# Notebook: a three-helix face against a pentatricopeptide repeat protein

## The target and its site

The target was a pentatricopeptide repeat-containing protein from rosids, possibly a single domain of it. Proteins of this family are built from repeated pairs of helices, and many bind RNA.

Target sequence: MIDGMCKAGKLDNAVEFWKEMVGKGLKPDKKACCALVIWLCQGGKVDLAYELVIEVIKGGDVEFSSLLFNALINGFCKMRRIDKAQAIKSFMTKNGCQPDLVTYNILLNYCCNELMLEEAEKLMKKMERNGMGPDVYSYNQMIKGLCNADRLDKAYFLMVNKMEPNGLTDAVSYNTIIKAFCKGGHVRKAYKLFEEMV

The site lay toward the end of this chain, from Y156 to V198. It mixed greasy and aromatic side chains (Y156, Y174, I178, F181, Y191, F194) with acidic ones (E164, E195, E196) and basic ones (K179, K183). A binder there had to cover the first group and answer the charges of the other two.

The binder was a minibinder of 88 residues.

Starting binder: GRAEFRRRVERRIALNRRVLASAADLSPEERRRLREILRRIDRGRIRRTFRRRFGTEPDSPENRALINRLFEVIDAWLESEARLDPDS

The predicted pose of the binder on its target:
């Protein structure tokens, strides 16, 4: 079983067994596929995991869960390859698997950490359009990104006008904002913010 | 109008309470900076902003009382901080 090879640290053996099965026209069990892909992503071999998934999909009509695609997307984000992660999201859709809240939150976290705020805003809008209203985690990542990009005004506006009225705040929300107020370069902005935001 | 003014002030009061409740997680330096910010707020400018935005009668006892409650949350926190850190 591929899962047993992964646990034994025999990753190359598991990959060879997978390739042999596919080469013989056998379709790997869906749970085994997910396990190998997740194991490879955790081991930093995300490109290999991607190649294996693509080979299986090319060979037939195999449906994979969002769990597998999210592991790939997260793996590529950790390697700072957002272009590849976005390509996999598009590939999910073309293969009948709809991105879910976890999919968007992985990408949002990456964009906010990298201060790619225009991309983060696009993701937030897409989440809203798709009926996946951003959750507290989504908003907290956006607030953190905005504060780190010196956009305290937008972060505060978001909290006051979108998060608070919808009950989408927690201790992390407030802590992030108040710490941003307390940064040495933000005193004048905090001043103005308390005076202007009503 | 008056209903919108009341809602905005009450929302701000609730926000200030929640933000200041989180202050316990701040470092001493961060708390000192927050005290500096809050002491330096131009309260007259805040009152003018509310008047301009909502067109409310500025001397109405109800409106003055609501805005005063906003500042009372801040003042209570500042007084509590002064007792815990006499250097402030």
């Amino acid at each position: 079983m591929i899962d047993g090879m992964c646990k034994a640290g025999k990753l190359d053996n598991a990959v060879e067994f997978w390739k042999e099965m596919v080469g013989k026209g056998l379709k790997p069990d869906k749970k085994a596929c997910c396990a190998l892909v997740i194991w490879l992503c955790q081991g930093g071999k995300v490109d290999l995991a991607y190649e294996l998934v693509i080979e299986v999909i090319k060979g037939g009509d195999v449906e994979f869960s969002s769990l597998l695609f999210n592991a790939l997307i997260n793996g590529f984000c950790k390697m700072r390859r957002i272009d590849k992660a976005q390509a996999i999201k598009s590939f999910m859709t073309k293969n009948g698997c709809q991105p879910d809240l976890v999919t968007y939150n992985i990408l949002l976290n990456y964009c906010c950490n990298e201060l790619m705020l225009e991309e983060a805003e696009k993701l937030m809008k897409k989440m809203e359009r798709n009926g996946m209203g951003p959750d507290v985690y989504s908003y907290n990542q956006m607030i953190k990104g905005l504060c780190n990009a010196d956009r305290l005004d937008k972060a505060y506006f978001l909290m006051v006008n979108k998060m608070e009225p919808n009950g989408l705040t927690d201790a992390v929300s407030y802590n992030t904002i108040i710490k941003a107020f307390c940064k040495g370069g933000h005193v004048r902005k905090a001043y103005k913010l308390f005076e202007e935001m009503v | 109008g008056r209903a919108e003014f009341r809602r905005r002030v009450e929302r701000r009061i609730a926000l200030n309470r929640r933000v200041l409740a989180s202050a316990a997680d701040l470092s001493p330096e961060e708390r000192r900076r927050l005290r500096e910010i809050l002491r330096r707020i131009d309260r007259g400018r805040i009152r003018r902003t509310f008047r301009r935005r909502f067109g409310t009668e500025p001397d109405s006892p109800e409106n003055r009382a609501l805005i005063n409650r906003l500042f009372e949350v801040i003042d209570a926190w500042l007084e509590s901080e002064a007792r815990l850190d006499p250097d402030s």

Structures and outcomes alike were computed; no binding measurement supports any of them. For the starting design, the prediction gave no dependable placement on the target, so its contacts could not be read.

## Helices 1 and 2 of the starting binder

The first design carried L34→Q in helix 2. With L34→Q, predicted binding came out weaker than for the starting design, which remained the best design so far. The substitution exchanged a greasy side chain for a polar one of similar size. Neither version had a trustworthy placement, so no contact explained the result. A plausible reading is that position 34 preferred a nonpolar side chain, whether for the target or for the binder's own packing.

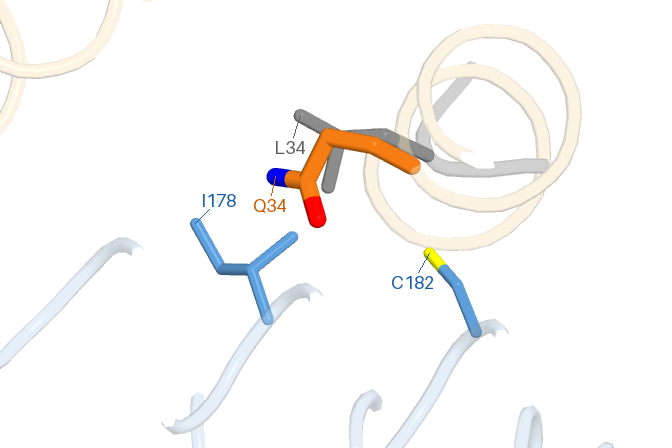
L34→Q in helix 2 of the binder, with target residues I178 and C182; the old side chain is gray, the new one orange and the target blue. Throughout, dashed lines are the polar contacts of just the one model drawn; the text goes by what most predictions agree on, which may be fewer bonds.

The next design carried D25→T, near the end of helix 1. The short version for D25→T: likely no change in binding. It removed a negative charge and left a small polar side chain. Again neither version was placed reliably, so the contacts could not say why the charge seemed dispensable. The starting design was kept.

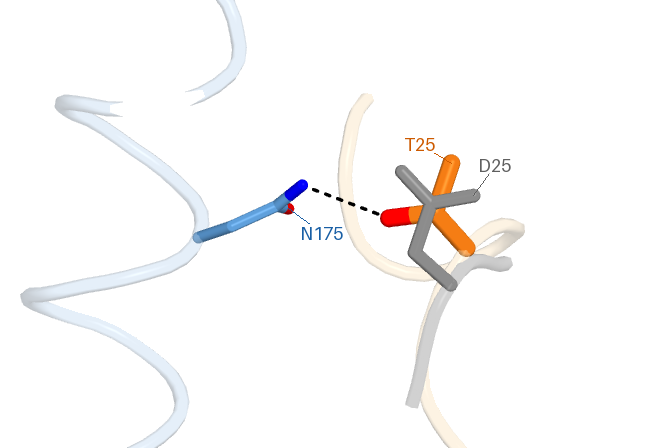
D25→T in helix 1 of the binder, with target residue N175.

## Helix 3 beside the acidic end of the site

Two substitutions in helix 3 came together next: R45→K/I46→V. Predicted binding for R45→K/I46→V: greatly improved relative to the best design so far. This design now had a confident placement. K45 formed salt bridges with the target's E195 and E196 and lay against E195, although the like-charged K192 was close by. V46 also rested on E195. The old contacts were unknown, and arginine could in principle have paired with the same acids, so the gain could not be traced to either substitution. The pair was carried forward.

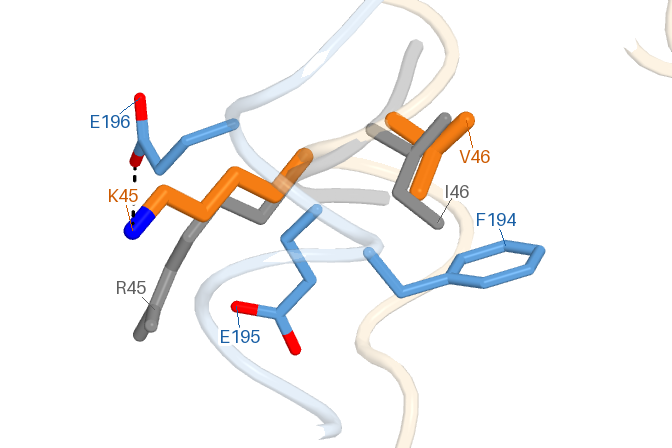
R45→K/I46→V in helix 3 of the binder, with target residues F194, E195 and E196.

Position 45 was then changed alone, K45→M. The K45→M form of the binder was predicted to grip the target far less tightly. K45 had been paired with E195 and E196; methionine is similarly long and flexible but uncharged, so it could not form those salt bridges. The variant lost its confident placement. The likely reason is the missing positive charge beside two acids. K45 stayed.

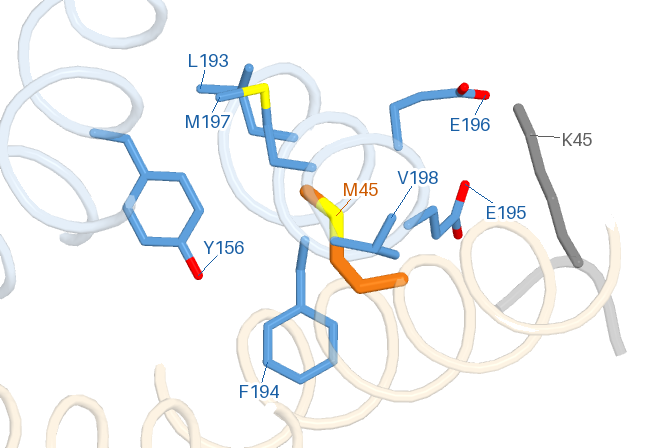
K45→M in helix 3, laid onto the earlier design's pose, with target residues Y156, L193, F194, E195, E196, M197 and V198.

## Helix 2 over C182 and its neighbors

Attention returned to helix 2 with E30→K/L34→M. On this prediction, E30→K/L34→M would make binding much weaker. Before the change, E30 lay against the target's C182, and L34 covered I178 and C182. Afterward no reliable placement remained. The first substitution reversed a charge in a region that includes the target's K179 and K183, which may have introduced repulsion; the second kept a nonpolar side chain. The pair alone could not divide the blame, and the best design so far was unchanged.

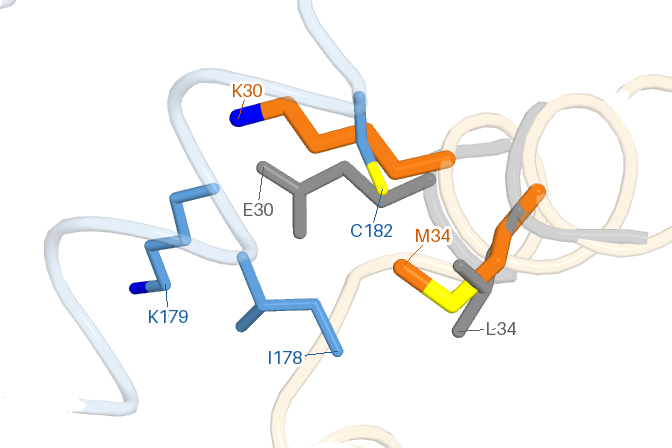
E30→K/L34→M in helix 2, laid onto the earlier design's pose, with target residues I178, K179 and C182.

The next design joined two substitutions in helix 2 to one in helix 3: R33→S/I37→L/F50→I. The interface with the target after R33→S/I37→L/F50→I was plausibly far less stable. R33 had hydrogen-bonded to the backbone of C182 and lain along C182, K183 and G184. I37 had filled a greasy patch formed by F181, V187, A190 and Y191, while F50 had touched V198. Serine is too short to replace arginine's reach, which may have contributed, but the three effects could not be separated. The variant had no dependable placement and was dropped.

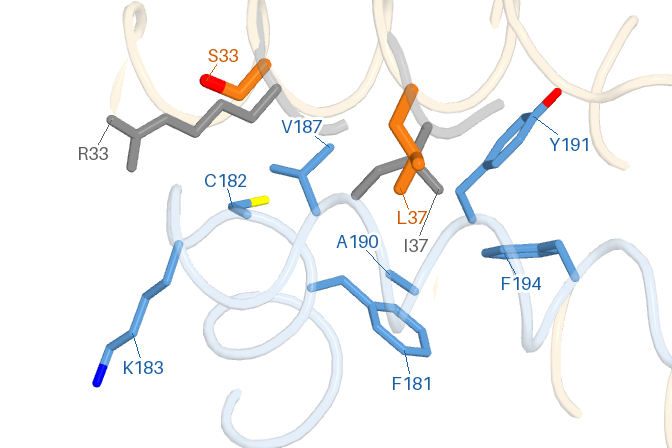
R33→S/I37→L/F50→I, showing the changes at 33 and 37 with target residues F181, C182, K183, V187, A190, Y191 and F194.

## Helix 1 along E164 and Y174

In helix 1, R18→I/A23→L was tried. With R18→I/A23→L, predicted binding came out far weaker than for the best design so far. R18 had formed a salt bridge with the target's E164 and lain against Y174. A23 had made only slight contact with I178. Isoleucine could still be greasy beside Y174 but could not pair with E164, so the lost charge is a reasonable suspect. The larger side chain at 23 could also have mattered. The earlier design was retained.

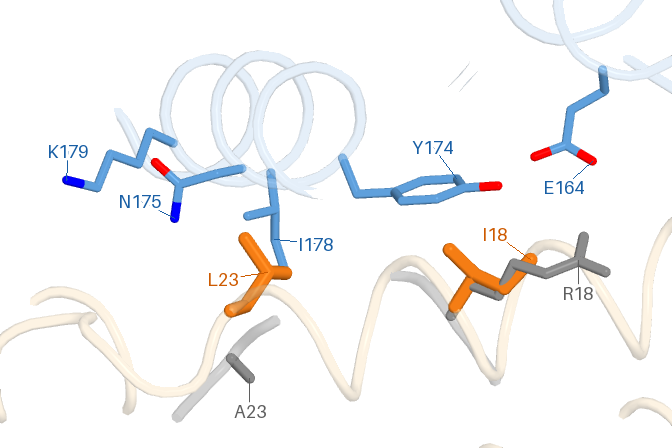
R18→I/A23→L in helix 1, laid onto the earlier design's pose, with target residues E164, Y174, N175, I178 and K179.

Next came R18→L/S22→W in helix 1 with R40→I in helix 2. The short version for R18→L/S22→W/R40→I: likely much worse binding. Once more the E164 salt bridge was unavailable to the new residue at 18. S22 had been a small neighbor of Y174, and tryptophan is far bulkier; R40 had rested on Y191. Any of these changes could have contributed to the loss of a confident placement, and the trial isolated none. Nothing was carried forward.

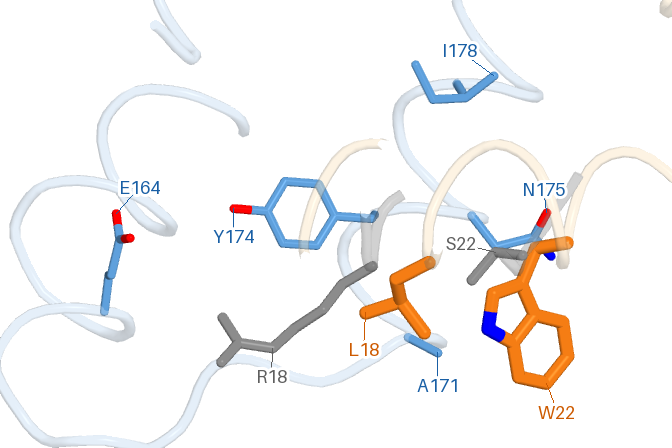
R18→L/S22→W/R40→I, showing the changes at 18 and 22 with target residues E164, A171, Y174, N175 and I178.

## E30 near the target's lysines

E30→K was now tested alone. Predicted binding for E30→K: much weakened relative to the best design so far. E30's contact with C182 was modest, yet reversing its charge was enough, by itself, to cost the design its reliable placement. Repulsion from nearby basic residues such as K179 is the likely explanation. The glutamate stayed.

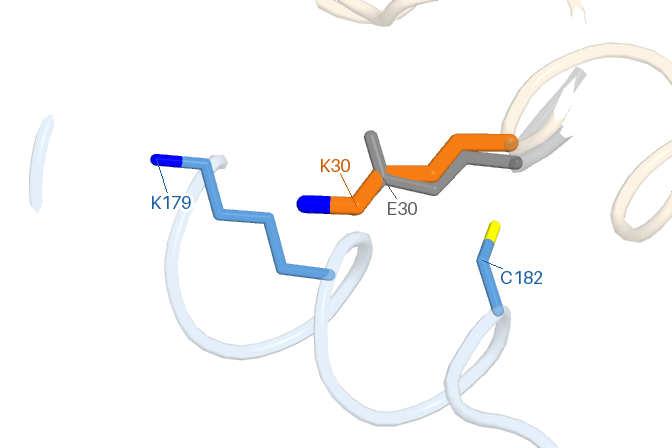
E30→K in helix 2 of the binder, with target residues K179 and C182.

The other common basic residue followed at the same position, E30→R. The E30→R form of the binder was predicted to grip the target far less tightly. Arginine is larger than lysine and spreads its charge differently, but it is positive too. That the two behaved alike fits the idea that a positive charge was unwelcome here. The best design so far still carried E30.

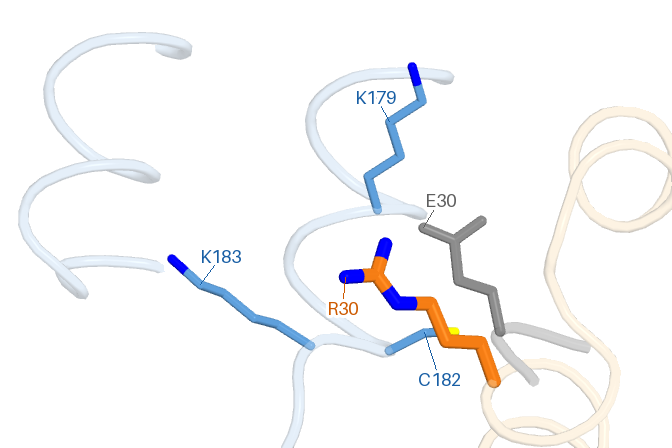
E30→R in helix 2 of the binder, with target residues K179, C182 and K183.

## The greasy and charged sides of helix 1

R18→T put a short, uncharged side chain at position 18, this time with no other change. On this prediction, R18→T would make binding much weaker. The salt bridge with E164 and the contact with Y174 belonged to R18; the threonine variant had no confident placement. Threonine has neither the charge nor the length to replace arginine, the likely reason for the loss. R18 was kept.

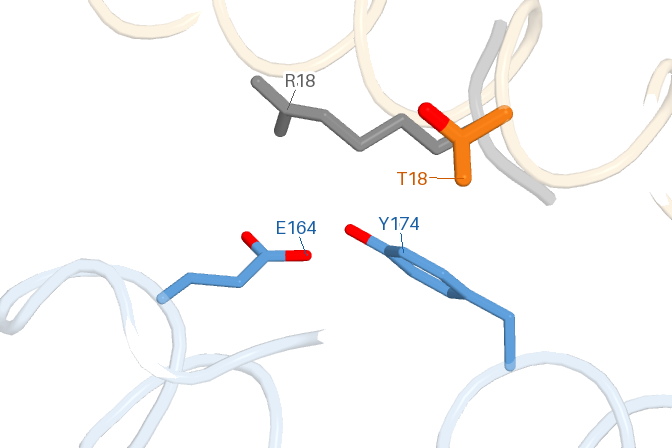
R18→T in helix 1 of the binder, with target residues E164 and Y174.

One turn earlier in the helix, L15→F was tried. The interface with the target after L15→F was plausibly more stable. L15 had touched Y156 and Y174. F15 reached both and added M159, V160, I177 and F181, so a larger aromatic side chain probably covered more of this greasy surface. There were costs: R12 lost its hydrogen bond to the backbone of M197, and K45 and T49 lost packing against E195 and V198. The prediction still favored the exchange, and F15 joined the best design so far.

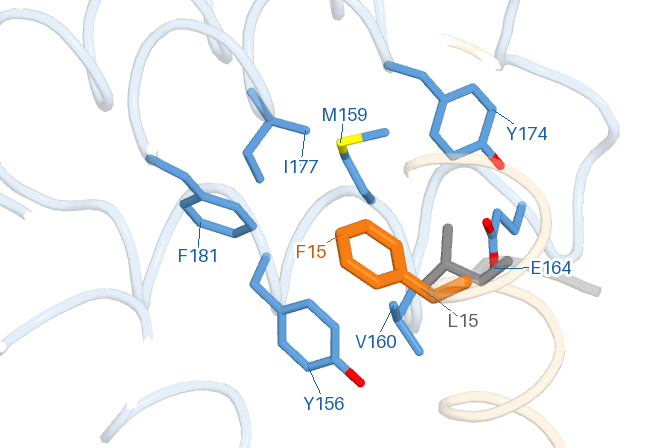
L15→F in helix 1 of the binder, with target residues Y156, M159, V160, E164, Y174, I177 and F181.

## Three positions across helices 1 and 2

The next design spread its substitutions out: R18→Q in helix 1, L34→M in helix 2 and I41→R in the loop after it. With R18→Q/L34→M/I41→R, predicted binding came out far weaker than for the best design so far. R18 had by then added a hydrogen bond to Y174 to its salt bridge with E164. L34 covered I178 and C182, and I41 lay against F194. Glutamine is polar but uncharged, so losing the salt bridge is again a likely contributor. Placing a charge at 41, against an aromatic residue, may have added to the harm, but the trial could not show it. The previous design stood.

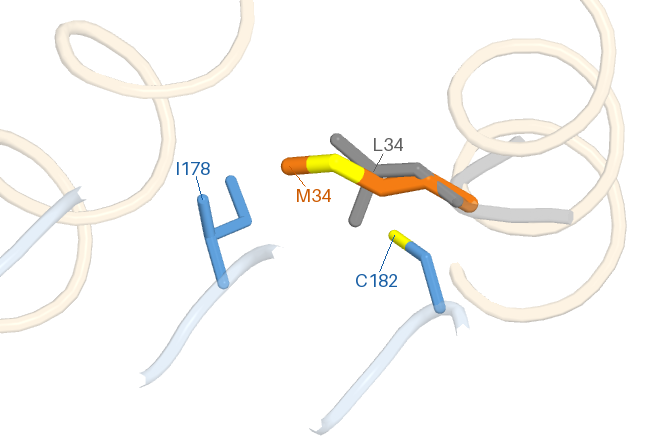
The L34→M part of R18→Q/L34→M/I41→R, laid onto the earlier design's pose, with target residues I178 and C182.

## Helix 1 between Y156 and F194

Two helix 1 substitutions were combined with one in helix 4: N16→H/V19→L/S80→E. The short version for N16→H/V19→L/S80→E: likely better binding. N16 had touched F194; H16 kept that contact, reached M197 and hydrogen-bonded to Y156. V19 had packed against Y174 and I178, and the longer L19 also reached F194. Position 80 had no steady target contact before or after. Better coverage by helix 1 is the likely source of the gain, though the shares of the three substitutions remained unknown. R12 also shifted, gaining a hydrogen bond to N161 while losing its packing on Y156 and F194. All three substitutions were carried forward.

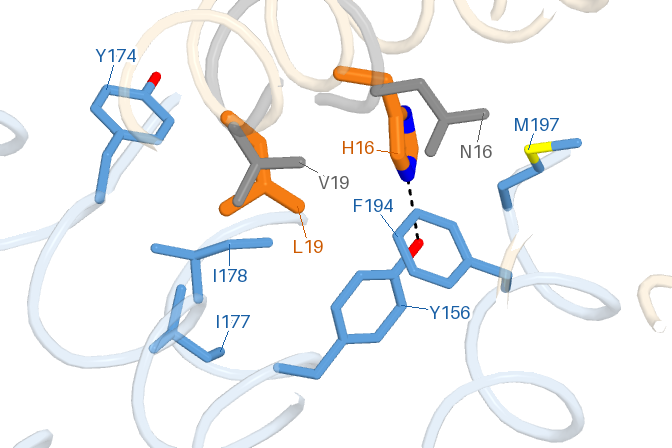
N16→H/V19→L/S80→E, showing the changes at 16 and 19 with target residues Y156, Y174, I177, I178, F194 and M197.

## R33 at the C182 backbone

Position 33 was then changed alone, R33→L. Predicted binding for R33→L: weakened relative to the best design so far. R33 had hydrogen-bonded to the backbone of C182 and packed along C182, K183, G184 and V187. L33 kept only the packing on C182 and K183. Leucine's side chain cannot hydrogen-bond, which probably explains much of the loss. Unlike many weaker variants, this one still had a readable interface. R33 was retained.

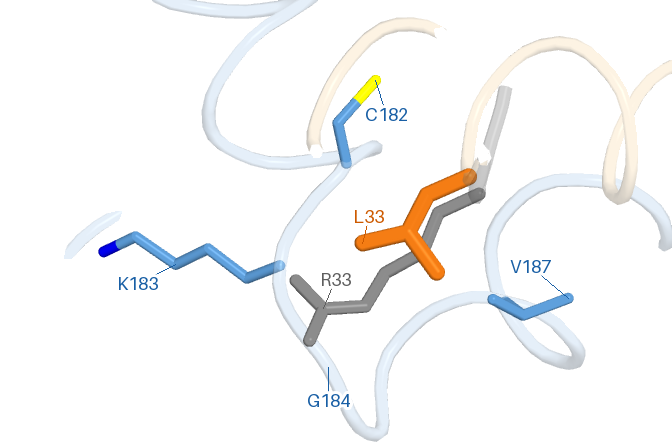
R33→L in helix 2 of the binder, with target residues C182, K183, G184 and V187.

## The assembled interface

The overall best was the design carrying R45→K/I46→V, L15→F and N16→H/V19→L/S80→E. It was predicted to bind far better than the starting design, with a confident interface.

Final binder: GRAEFRRRVERRIAFHRRLLASAADLSPEERRRLREILRRIDRGKVRRTFRRRFGTEPDSPENRALINRLFEVIDAWLEEEARLDPDS

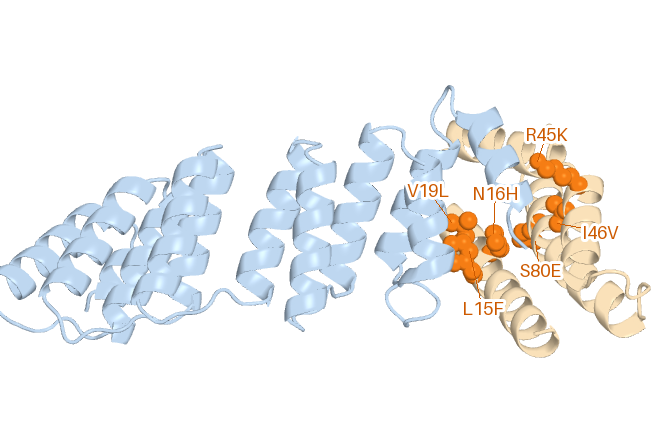
The whole final complex, with the target pale blue, the binder pale orange and the side chains that differ from the start shown as orange spheres.

## What this target wants from a binder

The predictions favor a greasy helix 1 face with a positive charge at its edge. Position 15 suited a large aromatic side chain over M159, V160 and Y174. H16 and L19 accompanied a further gain by meeting Y156, Y174, I178 and F194, but were never tested apart. At 18, arginine facing E164 was favored: threonine alone was much worse, and isoleucine, leucine and glutamine each appeared in much weaker combinations.

On helix 2, the predictions favor keeping E30 near K179 and avoiding a positive charge there. They also favor R33, which can bond to the C182 backbone. L34 and I37 supply greasy contact; glutamine at 34 looked unfavorable, while methionine at 34 and leucine at 37 were never judged alone.

On helix 3, a positive charge at 45 was favored beside E195 and E196, and uncharged methionine was not. Whether lysine truly surpasses arginine there, or V46 brought the gain, remains open. The broad lesson is to match the site's charges with opposite ones and cover its aromatic surface with well-fitting greasy side chains.